# Side-chain recognition between a minibinder and a Lactobacillus holin

Target, a holin from Lactobacillus: MKIIEANEKAASRKERWIVLSISLIFGDLMNKLFLRLTSIDSFILSMVIGIGSMYLLESGYYYFRDDIQKIIEKFKK

Starting minibinder: SPEELEEAKKELEEDIAMGAAMLSFLSSKEEPAERHGGELGRLAVEMIRSIKSTIRDMLAEDIAEYEAIRAA

Backbone model:
Amino acid sequence: MKIIEANEKAASRKERWIVLSISLIFGDLMNKLFLRLTSIDSFILSMVIGIGSMYLLESGYYYFRDDIQKIIEKFKK
Amino acid sequence: SPEELEEAKKELEEDIAMGAAMLSFLSSKEEPAERHGGELGRLAVEMIRSIKSTIRDMLAEDIAEYEAIRAA
């Protein structure tokens, strides 16, 4: 999407690393939750779901970046 | 200022270490996905390799800046 790419390019280096780190942790958690909470015992399907969750979180952040940044500024010291 | 450069260097070192850890983690997922094969295996490998490529590009930027600071 155009909005996601534009916001990603506008993001600082530190912001990009933080978002990527959180997205990877989220994806790993979703992978583990899928295996625990479903009767589907497929490591490869759970892996694809985990990676997909990572992409969704990352894309969602950049799509709503302006709104999320406003919220973050509100809680800064 | 020397303090600002030292802080930037330290921050870059932390980012580089994190990126390296991410690459190692993703490689550990890529190996079993590749062995699995099939449509889901191929999809997982392609997705992982795309993420690793992004991380490598970001690392290259950080490493270049780190080396520039060291050379100054």

All structures were computed, and every binding effect is a prediction drawn from them, not a measurement.

## The nonpolar face of helix 2

With binder Leu43 changed to Pro and Ile51 to Arg, the predicted interface became weaker than that of the parent sequence (the best design at the time). Leu43 had only grazed target Val48, while Ile51 had rested against target Met54 and Tyr55. The variant could not be placed reliably and was dropped. Either a helix-breaking proline or a charge in a nonpolar contact could have been responsible.

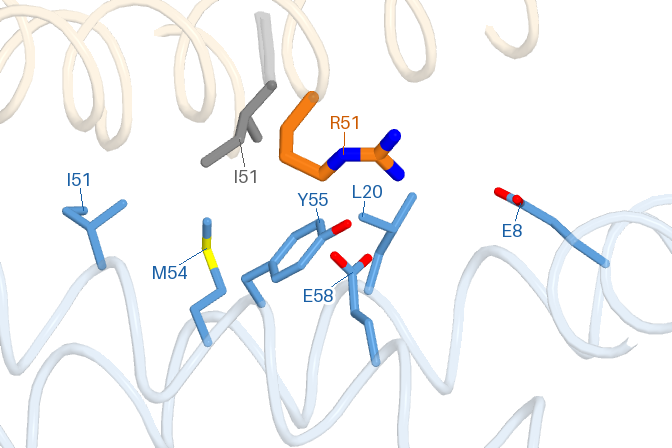
Binder Ile51 (old side chain, gray) to Arg (new, orange), with target residues in blue, including Met54, Tyr55 and Glu58. Dashes in these pictures mark polar contacts in a single prediction; only those that persist from model to model count as bonds in the text.

Compared with the parent sequence, Ile48 to Ala with Ile55 to Asn gave far weaker predicted binding. Binder Ile48 had contacted target Ile51, and binder Ile55 had met target Trp17 and Leu20. No dependable binding geometry emerged, but both substitutions probably reduced hydrophobic burial. Neither was kept.

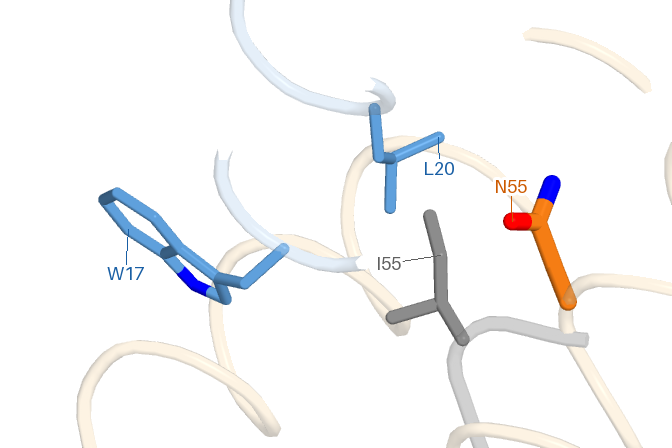
Binder Ile55 to Asn, with target Trp17 and Leu20.

## Polar contacts on both helices

Under Met18 to Glu and Thr54 to Lys, the binder's computed affinity moved upward. On helix 1, Met18 had scarcely reached target Trp17 and Ser21, whereas glutamate hydrogen-bonded to Ser21. On helix 2, Thr54 had lacked a steady partner, whereas lysine formed salt bridges with target Glu8 and Glu58. Binder Met58 also gained contact with target Leu20. Better polar pairing was the likely cause, although the contributions were not separated. Both substitutions entered the parent sequence.

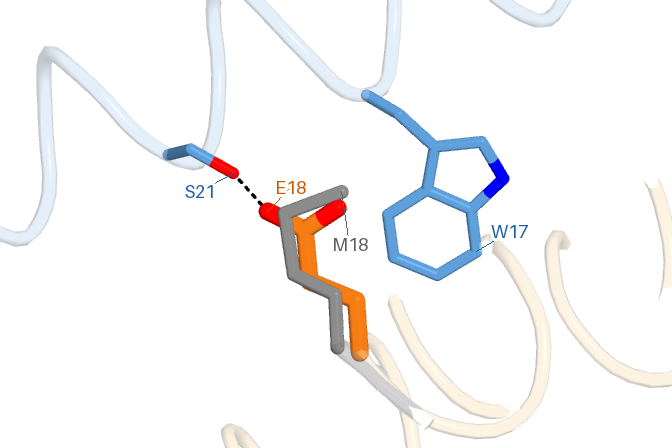
Binder Met18 to Glu, with target Trp17 and Ser21.

In the presence of Glu11 to Leu and Asp15 to Ala, on helix 1, modelled binding appeared diminished. Glu11 had formed a salt bridge with target Lys14, and Asp15 had leaned on target Trp17. Neither replacement held a steady contact, and a new one between binder Glu61 and target Arg13 apparently did not compensate. Both acids stayed.

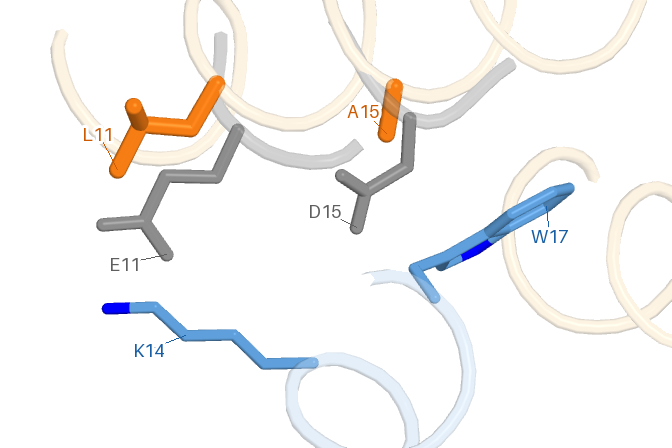
Binder Glu11 to Leu and Asp15 to Ala, with target Lys14 and Trp17.

## Around target Trp17 and Val48

Gly19 to Ser on helix 1, with Leu43 to Tyr on helix 2, was predicted to be severely detrimental. The original residues had lightly touched target Trp17 and Val48, respectively. Added bulk may have crowded either site, but without a trustworthy model of the complex the cause remained open. The pair was discarded.

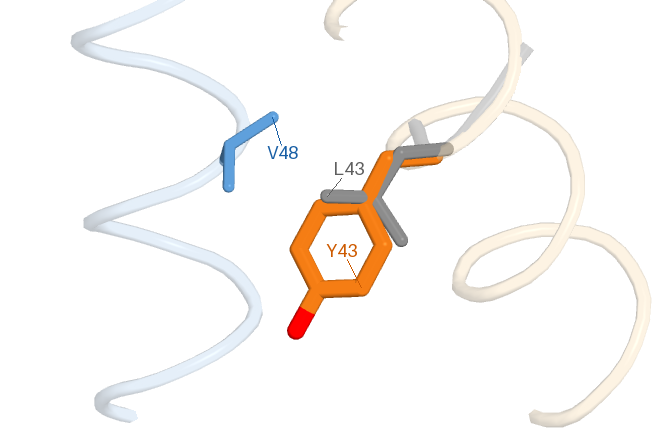
Binder Leu43 to Tyr near target Val48, with the variant overlaid on the parent's pose.

The variant with Ala44 to Val and Met58 to Trp, both on helix 2, was expected to bind far worse. Ala44 had skimmed target Ile44, Met47, Val48 and Ile51, and valine pressed against Ile44 and Met47. Tryptophan retained methionine's target partners, Arg16, Trp17 and Leu20. Elsewhere, binder Asp15 lost target Trp17 and binder His36 lost target Phe43, suggesting that one or both larger residues disturbed the fit of helix 1. The parent sequence stood.

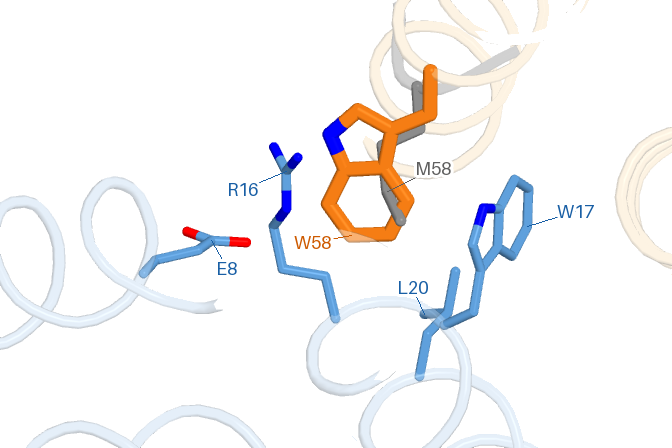
Binder Met58 to Trp, with target Arg16, Trp17 and Leu20.

## The charged end of the interface

With Leu12 to Phe on helix 1 and Lys54 to Ile on helix 2, the predicted interface became much weaker. Phenylalanine lay against target Arg13, which leucine had only brushed, but isoleucine gave up the salt bridges to target Glu8 and Glu58 and found no steady partner. That loss was the plausible cause, though it was not isolated. Neither substitution was adopted.

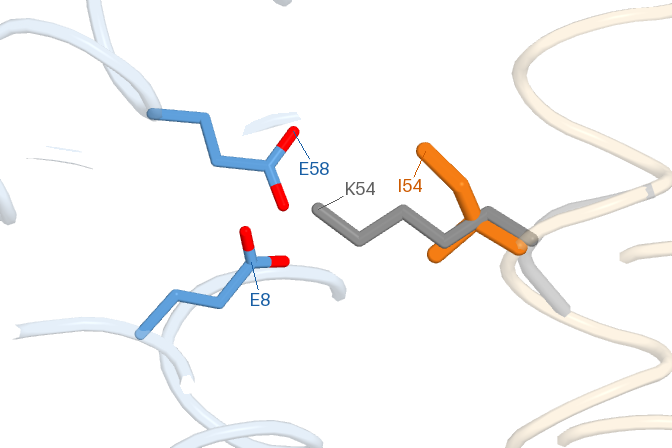
Binder Lys54 to Ile, with target Glu8 and Glu58.

Against the parent sequence, Met58 to Gln with Glu61 to Gln was computed to be roughly equivalent. On helix 2, Gln58 kept target Trp17 but released Arg16 and Leu20, while Gln61 replaced a salt bridge to target Arg16 with a hydrogen bond. These positions seemed to tolerate neutral polar groups of similar length, but the pair was not carried forward.

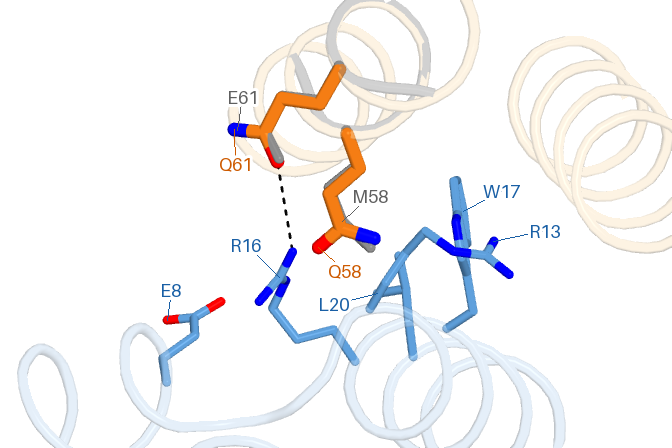
Binder Met58 to Gln and Glu61 to Gln, with target Arg16, Trp17 and Leu20.

Under Glu11 to Lys alone, the binder's predicted affinity moved downward. The salt bridge to target Lys14 disappeared, and no steady contact replaced it. Together with the earlier leucine variant, this suggested a preference for negative charge opposite that lysine. Glu11 was retained.

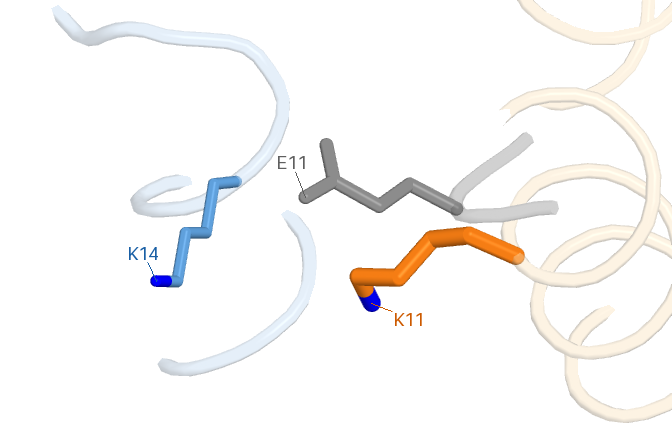
Binder Glu11 to Lys, with target Lys14.

## From the middle of helix 1 to the ends of the site

With Phe25 changed to Tyr, modelled binding appeared enhanced. This helix 1 ring lay against target Leu24 and Asp28 both before and after, but tyrosine added a hydrogen bond to Asp28. The gain probably came from offering the aspartate a hydroxyl donor at no cost in packing. Tyr25 joined the parent sequence.

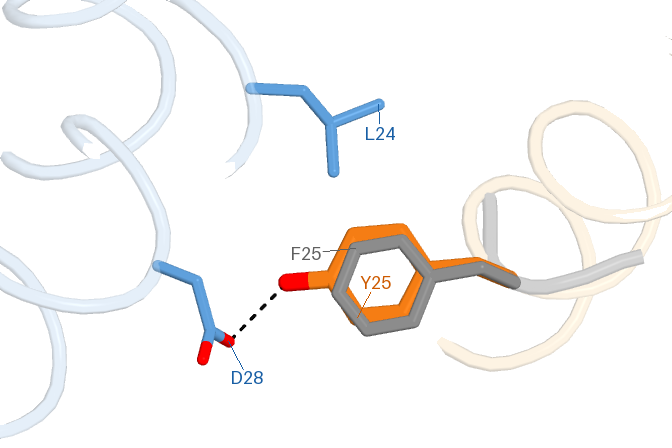
Binder Phe25 to Tyr, with target Leu24 and Asp28.

Ala33 to Met, late in helix 1, was predicted to be highly detrimental. Alanine had contacted target Met47, and methionine reached target Phe43 and Ile44 as well. Binder His36, however, lost its hold on Phe43 and Ile44. The longer side chain seemed to win contacts only by displacing a neighbour, and alanine was kept.

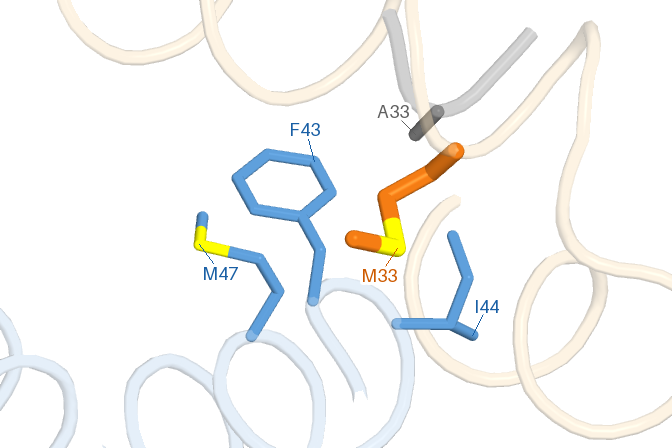
Binder Ala33 to Met, with target Phe43, Ile44 and Met47.

The Glu65 to Met variant was expected to bind about as well as the parent sequence. In that parent, Glu65, late in helix 2, had made only glancing contact with target Arg13. Methionine settled against the arginine, but this extra packing apparently counted for little, and the substitution was left behind.

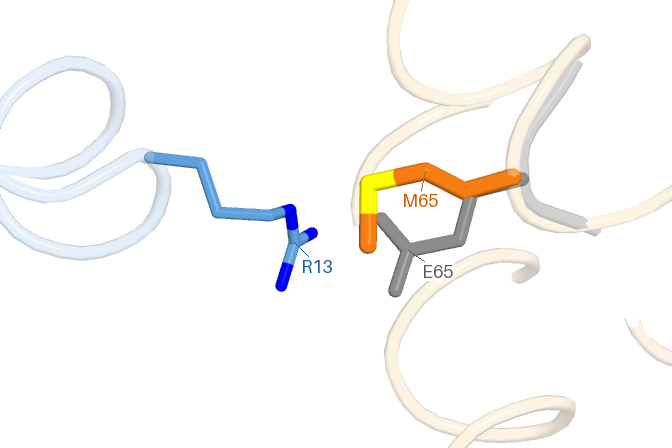
Binder Glu65 to Met, with target Arg13.

## The patch around target Phe43 and Ile44

Under His36 to Gln, on helix 1, the computed interface became weaker. Histidine had touched target Phe43 and Ile44, whereas glutamine kept only Ile44. A flat ring presumably suited the aromatic Phe43 better than a flexible amide did. His36 remained.

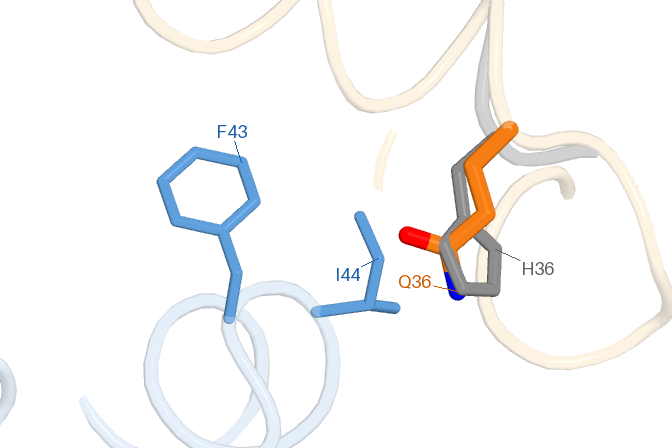
Binder His36 to Gln, with target Phe43 and Ile44.

Relative to the parent sequence, Ala33 to Phe with Leu40 to Tyr gave much weaker predicted binding. Like methionine, Phe33 spread beyond target Met47 to Phe43 and Ile44. On helix 2, Tyr40 kept target Ile44 but lost Leu45. Excess bulk at position 33 again fitted the result, although the tyrosine may have contributed. Both were set aside.

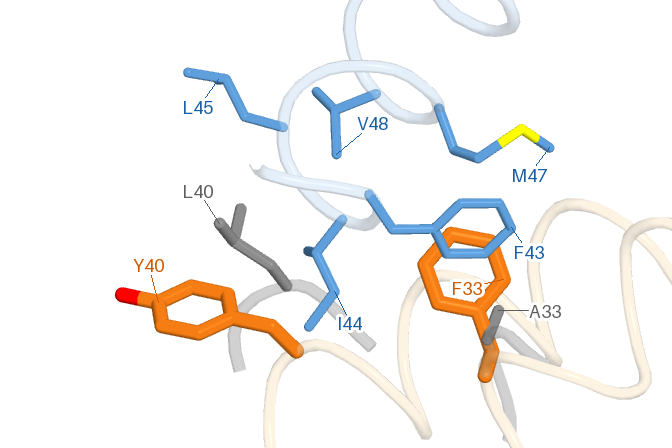
Binder Ala33 to Phe and Leu40 to Tyr, with target Phe43, Ile44, Leu45 and Met47.

With Glu11 to Tyr and Ala44 to Tyr, the binder's predicted affinity fell sharply. Glu11 had paired with target Lys14, and Ala44 had sat lightly against target Ile44, Met47, Val48 and Ile51. The variant's placement was too uncertain to show new contacts, but lost charge and a large ring in a confined space were both plausible causes. It was not retained.

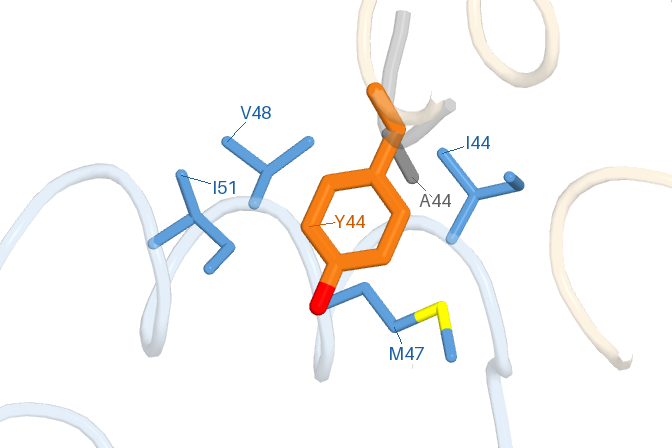
Binder Ala44 to Tyr, with target Ile44, Met47, Val48 and Ile51.

## Helix 1 opposite target Arg13

In the presence of Asp15 to Lys, modelled binding appeared greatly diminished. In the parent sequence, Asp15 had formed a salt bridge with target Arg13 and touched Trp17, and lysine did neither. Binder Glu11, Leu12 and Glu18 also lost their respective interactions with target Lys14, Arg13 and Ser21, while binder Glu61 and Glu65 gained salt bridges to Arg13. Charge repulsion may have unsettled this stretch of helix 1. Asp15 stayed.

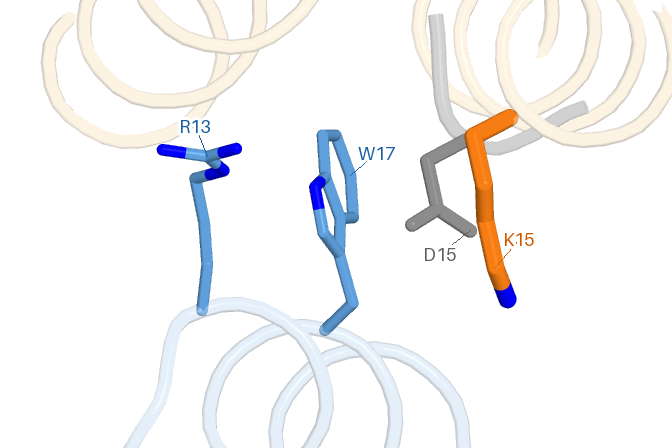
Binder Asp15 to Lys, with target Arg13 and Trp17.

## The interface as a whole

The best design combined Met18 to Glu, Phe25 to Tyr and Thr54 to Lys. Its interface was modelled with confidence, and it was predicted to bind far better than the starting design.

Final sequence: SPEELEEAKKELEEDIAEGAAMLSYLSSKEEPAERHGGELGRLAVEMIRSIKSKIRDMLAEDIAEYEAIRAA

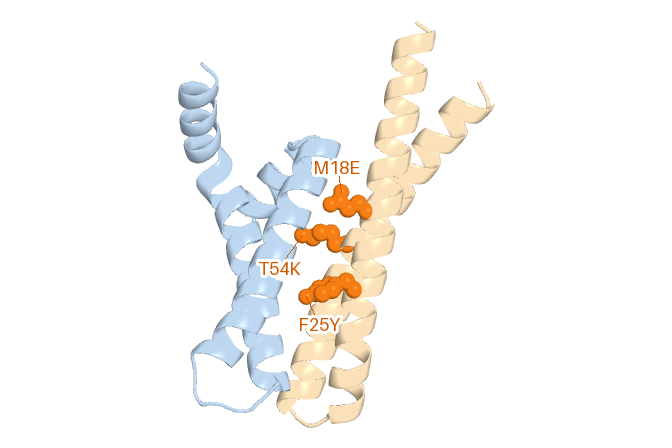
The final complex, with the target pale blue, the binder pale orange and the substituted side chains as orange spheres.

The predictions favoured a binder with a hydrophobic core. Its Met22, Ile55 and Leu59 gathered around target Trp17, its Met47, Ile48 and Ile51 covered target Ile51, Met54 and Tyr55, and its Leu40 met target Ile44 and Leu45. None of these was varied alone. Single substitutions supported ring-bearing side chains nearby: binder His36 against target Phe43, and binder Tyr25 donating a hydrogen bond to target Asp28.

Around that core, the predictions favoured complementary polar groups: acids at binder positions 11 and 15 facing target Lys14 and Arg13, and Glu18 together with Lys54, reaching target Ser21 and the Glu8 and Glu58 pair. Binder positions 58, 61 and 65 tolerated replacements of similar size. The changes to avoid were removing or reversing the charges at positions 11, 15 and 54, making the core polar, and enlarging Ala33 or Ala44, where added contact repeatedly accompanied much weaker predicted binding.